User: How can a nanobody grip a helical surface where exposed hydrophobic side chains sit among charges of both signs? The target is an HTH LysR-type domain-containing protein from Halomonas.

Target: MRAEQVQAFIDVTEHGSFAAAARHTGLKRSTLSAAVNALEDSLGVALFERSGNSLTLTAVGDSVLPDCYRLLTSVSRIKKHCHQHLQGVESQLELPAMTPCPKCFGAR

Starting nanobody: QVQLQESGGGLVQAGGSLRLSCAASGNISSINIMGWYRQAPGKEREFVAGIGKGYTEYADSVKGRFTISRDNAKNTVYLQMNSLKPEDTAVYYCAALSFRLDTEYWGQGTQVTVSS

In silico complex, binder last:
Amino acid sequence: MRAEQVQAFIDVTEHGSFAAAARHTGLKRSTLSAAVNALEDSLGVALFERSGNSLTLTAVGDSVLPDCYRLLTSVSRIKKHCHQHLQGVESQLELPAMTPCPKCFGAR
Amino acid sequence: QVQLQESGGGLVQAGGSLRLSCAASGNISSINIMGWYRQAPGKEREFVAGIGKGYTEYADSVKGRFTISRDNAKNTVYLQMNSLKPEDTAVYYCAALSFRLDTEYWGQGTQVTVSS
């Protein structure tokens, strides 16, 4: 399971279709579909219904959605911590560095 | 690229209610989560509530009293605050997070004061 696969799942869920998610993200529809398929394969479950004329989440897809948001929020927090550390190093050369916060956007 | 404008703060007696609003403008289609943080004097900013599609989260201290909701047509997030306590007194900040852009956006804050 990879973070970009979870991101594709969130994009498709938020925009209601692979086509709409592709327009929003600038990615090809096939790229988003492959990422979601790889996520489903790695989890051993379907996250979207395989039948029907409109995109709907499976019961499992709906139940894991909060954890997917938490996962991506943690990814953003890790990247922000690394960015703040680099700015803190530069500030120590000119100004005192800020103390890093282990609780980021989701925990602030 | 995203601008957040809070409103609805003010003075209220304990046990009362307030509704905060946060209007988002700019590149709003990139936002995955919107939420509220608060900062009391001399304290660190703390999470209050967050909302995404099919997702809500609350700090334990506000569960059952506060409700976050979103009006997608107005690109506005609301925080309904009921059963307010003096310890809820703080500056409340609206925040937005974009996963793909790795960016946080913050409003300027709105003061909420709960008197005994």
């Amino acid at each position: 399971m990879r973070a970009e696969q979870v991101q594709a799942f969130i994009d498709v869920t938020e925009h209601g279709s692979f086509a709409a998610a592709a327009r929003h993200t600038g990615l090809k529809r096939s790229t988003l579909s492959a990422a979601v398929n790889a996520l489903e394969d790695s989890l051993g479950v379907a996250l979207f219904e395989r039948s029907g004329n409109s995109l709907t989440l499976t019961a499992v897809g709906d139940s894991v959605l909060p954890d997917c948001y938490r996962l991506l929020t943690s990814v953003s927090r890790i990247k922000k911590h690394c960015h703040q550390h680099l700015q803190g190093v530069e500030s120590q050369l000119e100004l005192p560095a800020m103390t890093p916060c282990p609780k980021c956007f989701g925990a602030r | 690229q995203v601008q957040l404008q809070e409103s609805g703060g003010g003075l209220v007696q304990a046990g009362g209610s307030l509704r905060l609003s946060c209007a988002a403008s700019g590149n709003i289609s990139s936002i995955n989560i919107m939420g509220w943080y608060r900062q009391a004097p001399g304290k660190e900013r703390e999470f209050v509530a967050g909302i995404g599609k099919g997702y809500t989260e609350y700090a334990d201290s506000v569960k059952g009293r506060f409700t976050i909701s979103r009006d997608n047509a107005k690109n506005t997030v609301y925080l309904q605050m009921n059963s307010l306590k003096p310890e809820d007194t703080a500056v409340y900040y609206c925040a937005a997070l974009s996963f793909r852009l790795d960016t946080e956006y913050w409003g300027q804050g709105t003061q909420v004061t709960v008197s005994s």

Model: It must cover the greasy patches while giving nearby charges water or a partner. The structures here are computed, as is every verdict on whether binding strengthens, weakens or holds. Each mutant is compared with the incumbent, the best design so far. Numbering is sequential along each chain, without antibody conventions.

User: What does L101D do? Leu101, in the binder's CDR3, has no lasting target contact.

Model: Predicted affinity holds level, so the starting design stays. Asp101 also finds no partner, though the binder repositions and loses contacts with target Phe105.

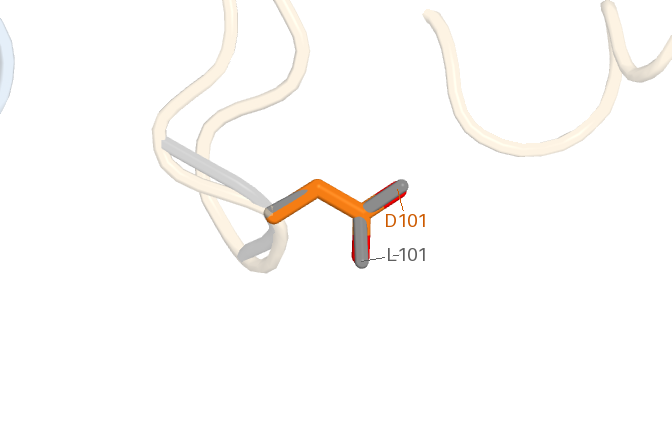
L101D, with no target residue near enough to draw; close-ups show old side chains gray, new ones orange and target residues blue. Dashes in these pictures mark polar contacts in a single prediction; the text follows the consensus of the predictions, so the two can differ.

User: And Y55F, in CDR2? Tyr55 lies against target Pro66 and Tyr69.

Model: Predicted affinity hardly moves. Phenylalanine keeps both contacts, suggesting the ring suffices here, although binder Lys53 loses its backbone hydrogen bond to target Tyr69.

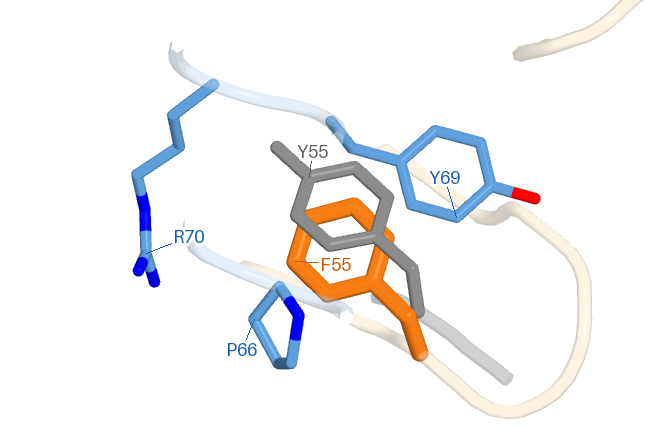
Y55F beside target Pro66, Tyr69 and Arg70.

User: What about F99L? Phe99, in CDR3, nestles among target Tyr69, Leu72 and Thr73.

Model: Predicted affinity falls. Leucine reaches the same residues, but the binder moves and loses contacts elsewhere, including a salt bridge to target Lys79. A broad ring probably fills this patch better.

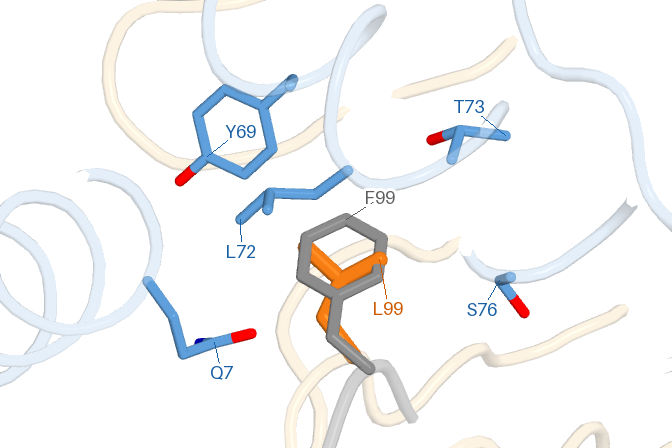
F99L among target Tyr69, Leu72 and Thr73.

User: Suppose Y55F and F99L are combined, changing both rings that meet target Tyr69?

Model: The pair lowers predicted affinity. Phe55 loses target Pro66, and Leu99 loses target Thr73. The single mutants point to F99L as the likelier cause.

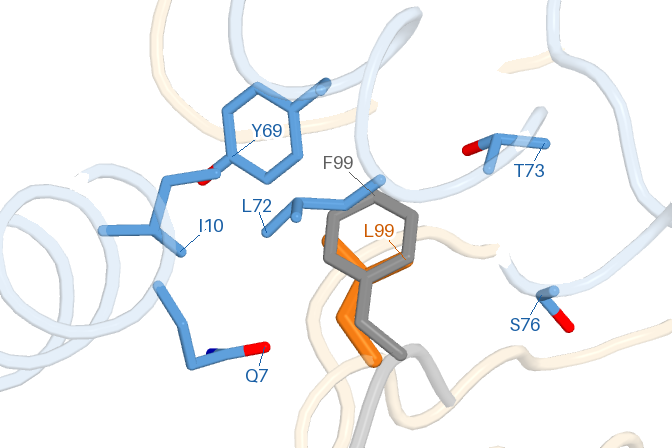
F99L in the double mutant, near target Tyr69, Leu72 and Thr73.

User: What of R100A? Arg100, in CDR3, forms a salt bridge with target Asp11 and touches Gln7 and Thr25.

Model: Predicted affinity falls steeply, and the binder can no longer be placed reliably. Alanine has neither charge nor reach, so arginine may be an anchor.

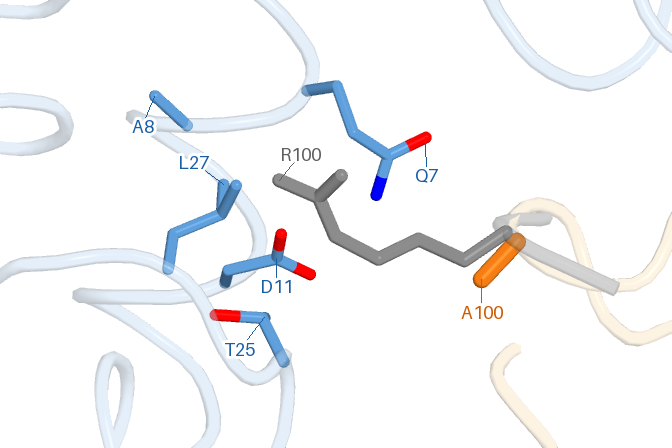
R100A near target Gln7, Asp11 and Thr25.

User: D102G alters another CDR3 charge. How does it fare, given that Asp102 pairs with target Lys79?

Model: There is little change in predicted affinity. Glycine makes no lasting contact, so that salt bridge seems dispensable, perhaps because water competes for it.

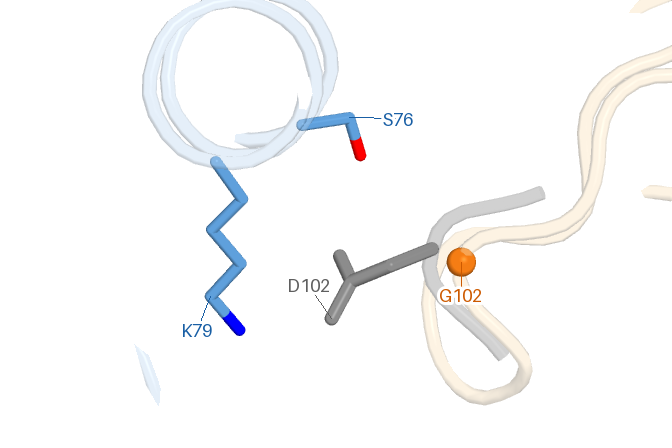
D102G near target Ser76 and Lys79.

User: And K53Y? Lys53, in CDR2, rests against target Thr13 and Glu14, while its backbone hydrogen-bonds to Tyr69.

Model: Predicted affinity rises, making this mutant the incumbent. Tyrosine keeps those contacts as the binder resettles, giving up some with target Phe105. The contacts don't explain the gain, though a rigid ring may cover this surface better than flexible lysine.

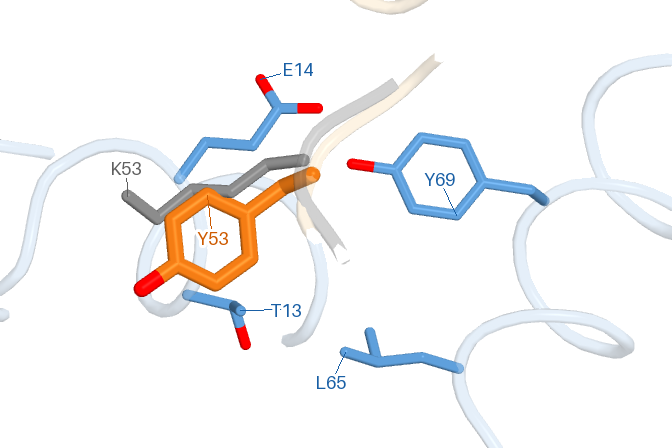
K53Y beside target Thr13, Glu14, Leu65 and Tyr69.

User: What does F99N do? Phe99 now meets target Gln7 as well as Tyr69, Leu72 and Thr73.

Model: It brings a large fall in predicted affinity, with no trustworthy binding arrangement. Small, polar asparagine presumably covers this largely hydrophobic patch even less well than leucine.

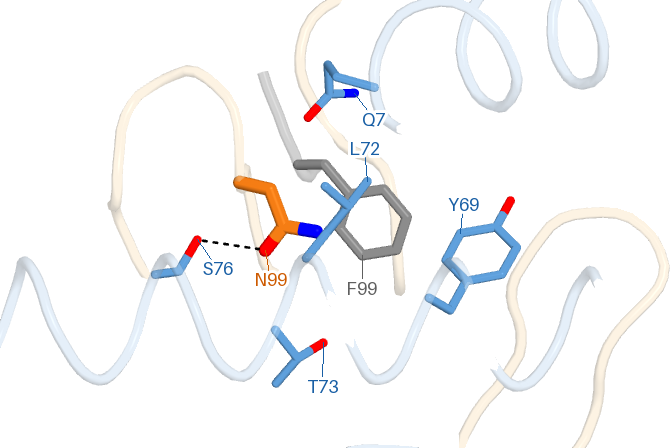
F99N near target Gln7, Tyr69, Leu72 and Thr73.

User: How about N32T with L97V? Asn32, in CDR1, hydrogen-bonds to target Glu14, and Leu97, in CDR3, touches target Ser76.

Model: Predicted affinity falls sharply, and the binder's placement becomes uncertain. Both replacements branch close to the backbone and might miss their partners, but neither swap can be blamed individually.

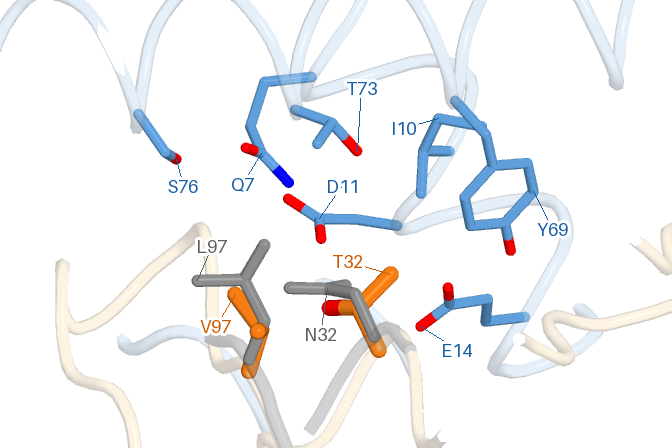
N32T and L97V laid onto the incumbent's pose, near target Glu14 and Ser76.

User: And I33V, in CDR1, where Ile33 leans on target Tyr69?

Model: Predicted affinity is essentially unchanged. Valine still reaches that ring after some repositioning, so isoleucine's extra carbon appears unnecessary.

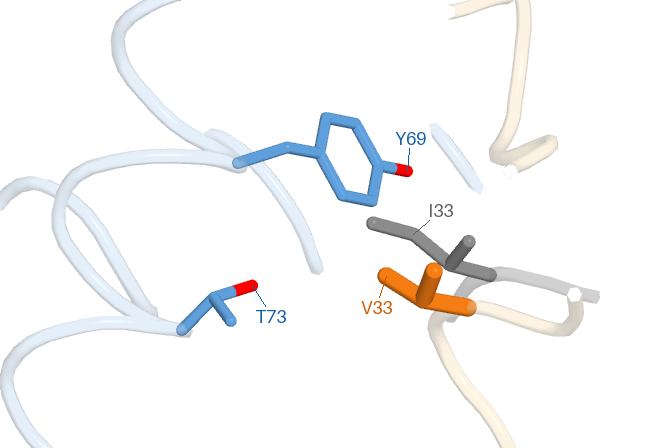
I33V beside target Tyr69 and Thr73.

User: What happens with D102E, which lengthens the binder acid paired with target Lys79?

Model: Predicted affinity stays about the same. Glutamate keeps the salt bridge and lies along the lysine as the binder adjusts. Together with the glycine result, this suggests a permissive position.

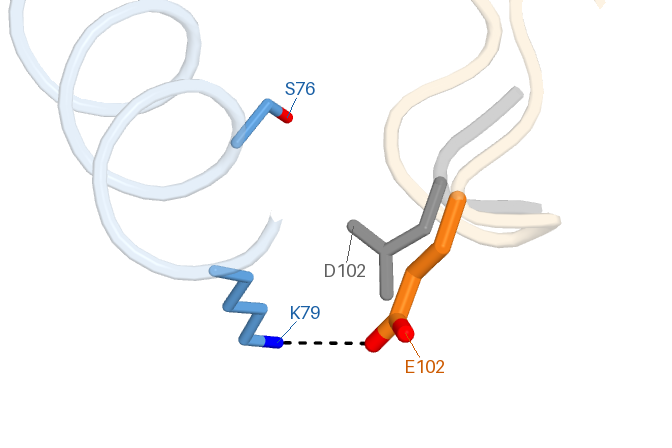
D102E near target Ser76 and Lys79.

User: What about G52F? Gly52, in CDR2, only grazes target Tyr69.

Model: Predicted affinity rises, and this mutant takes over, retaining Tyr53. Phe52 meets target Pro66, Tyr69 and Thr99, probably filling space that glycine leaves empty. The binder settles differently: its Tyr53 trades the hydrogen bond to target Tyr69 for packing against Leu65 and Tyr69. Binder Tyr55 leaves Tyr69 and hydrogen-bonds to the target's Asp62 backbone.

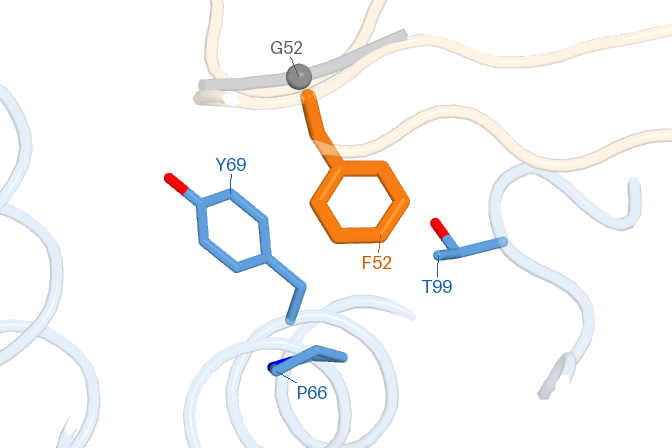
G52F with target Pro66, Tyr69 and Thr99, the old binder laid onto the new pose.

User: And L97F? Leu97 currently touches target Thr73.

Model: Here predicted affinity falls. The ring meets target Ser76 and Pro96 instead, while binder Tyr53 loses contact with target Glu14. Phenylalanine may be too bulky to sit where leucine does.

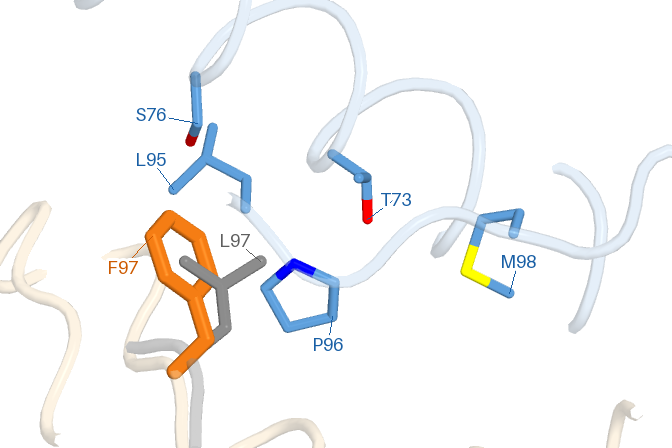
L97F among target Thr73, Ser76 and Pro96.

User: What does R100E do, reversing the charge of the binder residue that meets target Gln7, Asp11 and Thr25?

Model: The fall in predicted affinity is severe. Glutamate merely brushes target His24 and is probably repelled by Asp11. The binder moves, and its Glu57 loses a salt bridge to target Arg70.

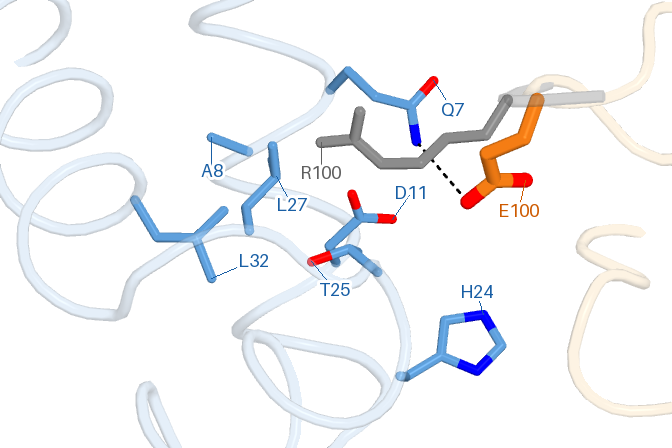
R100E near target Gln7, Asp11, His24 and Thr25.

User: And G54R with S98A? Neither Gly54 in CDR2 nor Ser98 in CDR3 has a lasting target contact.

Model: Together they raise predicted affinity, and the new incumbent carries both. Arg54 forms a salt bridge with target Asp62, while Ala98 stays out of contact. Elsewhere the binder regains bonds to target His24 and Lys79. The new charge pair is a plausible cause, but neither swap is tested alone.

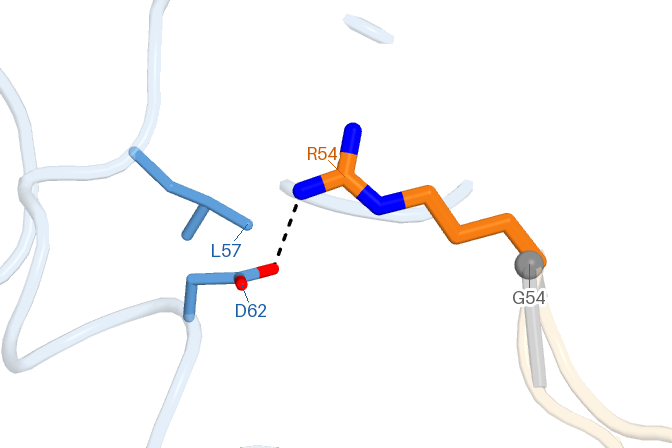
G54R near target Leu57 and Asp62.

User: What about R100Q? Arg100 now pairs with both Glu4 and Asp11 on the target, and still touches Gln7 and Thr25.

Model: Predicted affinity falls, and the binder sits differently. Glutamine touches target Gln7 and hydrogen-bonds to Asp11, but a neutral amide apparently cannot replace the salt bridges.

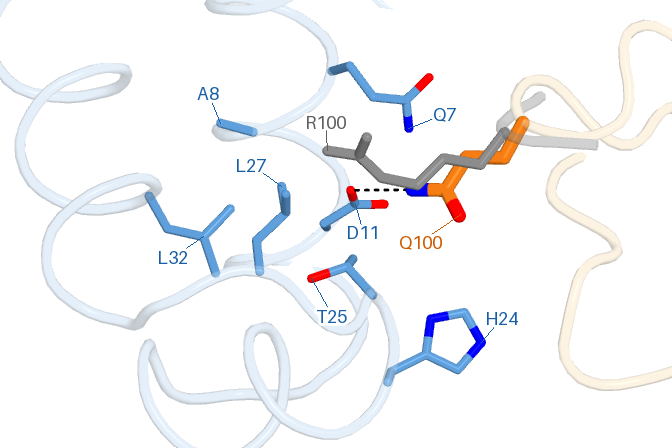
R100Q near target Gln7, Asp11 and Thr25.

User: And Y55D? Tyr55 now hydrogen-bonds to the side chain and backbone of target Asp62 and lies against Leu65 and Pro66.

Model: This swap lowers predicted affinity. Aspartate scarcely reaches target Pro66. Losing the ring, which phenylalanine preserves, and bringing negative charge near Asp62 probably both hurt.

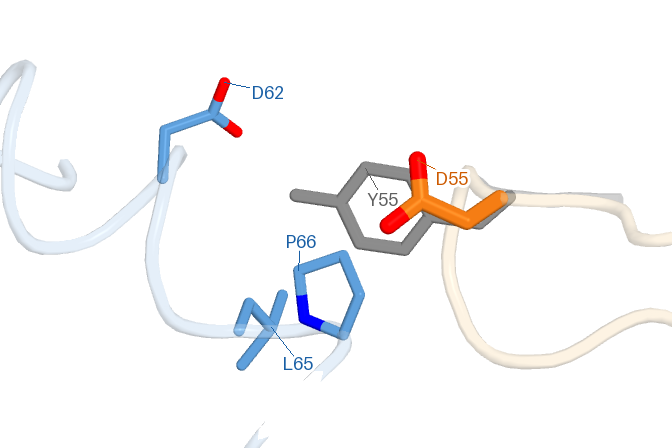
Y55D near target Asp62, Leu65 and Pro66.

User: What about N32R with R100N? Asn32 hydrogen-bonds to target Glu14, while Arg100 pairs with target Glu4 and Asp11.

Model: Predicted affinity falls a long way. Arg32 forms salt bridges with target Asp11 and Glu14, but Asn100 only skims Gln7, and binder Phe99 loses target Thr73. Given the other swaps at position 100, losing that arginine is the likely problem; N32R's own effect is unknown.

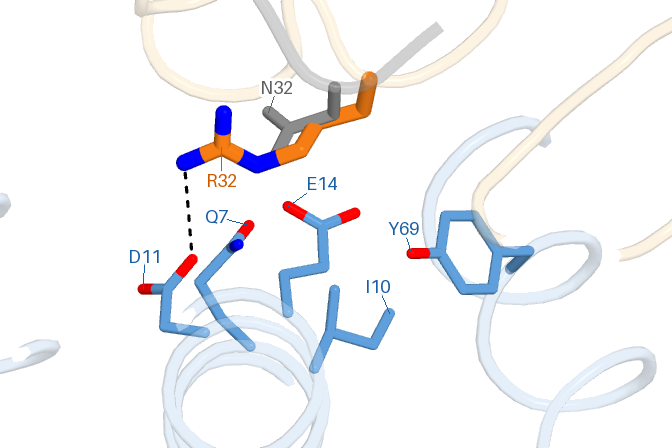
N32R in the double mutant, near target Asp11 and Glu14.

User: Which design comes out best overall?

Model: The one carrying G52F, K53Y, G54R and S98A. Its predicted affinity is far above the starting design's, and its interface is modelled with confidence.

Final nanobody: QVQLQESGGGLVQAGGSLRLSCAASGNISSINIMGWYRQAPGKEREFVAGIFYRYTEYADSVKGRFTISRDNAKNTVYLQMNSLKPEDTAVYYCAALAFRLDTEYWGQGTQVTVSS

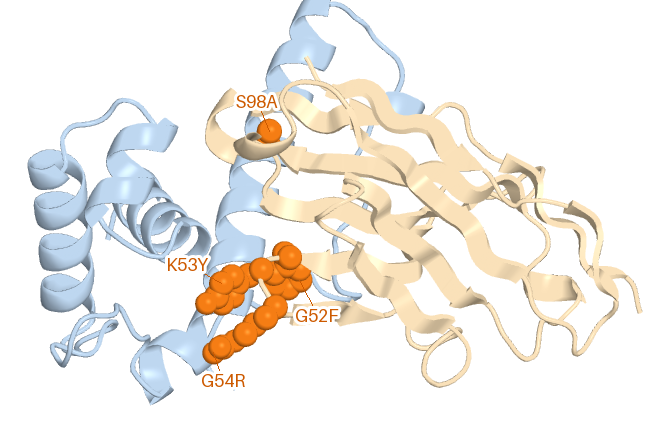
The final complex, target pale blue and binder pale orange, with side chains that differ from the start as orange spheres.

User: So what does this target want from a binder?

Model: The predictions favor aromatic rings around target Tyr69, with positive charge facing the neighboring acids. In CDR3, that means Phe99 against target Tyr69, Leu72 and Thr73, and Arg100 reaching target Glu4 and Asp11. In CDR2, it means Phe52, Tyr53 and Tyr55 covering the target's Leu65, Pro66 and Tyr69 patch, with Arg54 probably helping at target Asp62.

Binder positions 33, 101 and 102 tolerate the swaps tried. The predictions argue against a smaller or polar residue at binder position 99, a neutral or acidic one at 100, aspartate at 55, phenylalanine at 97, and the N32T and L97V combination.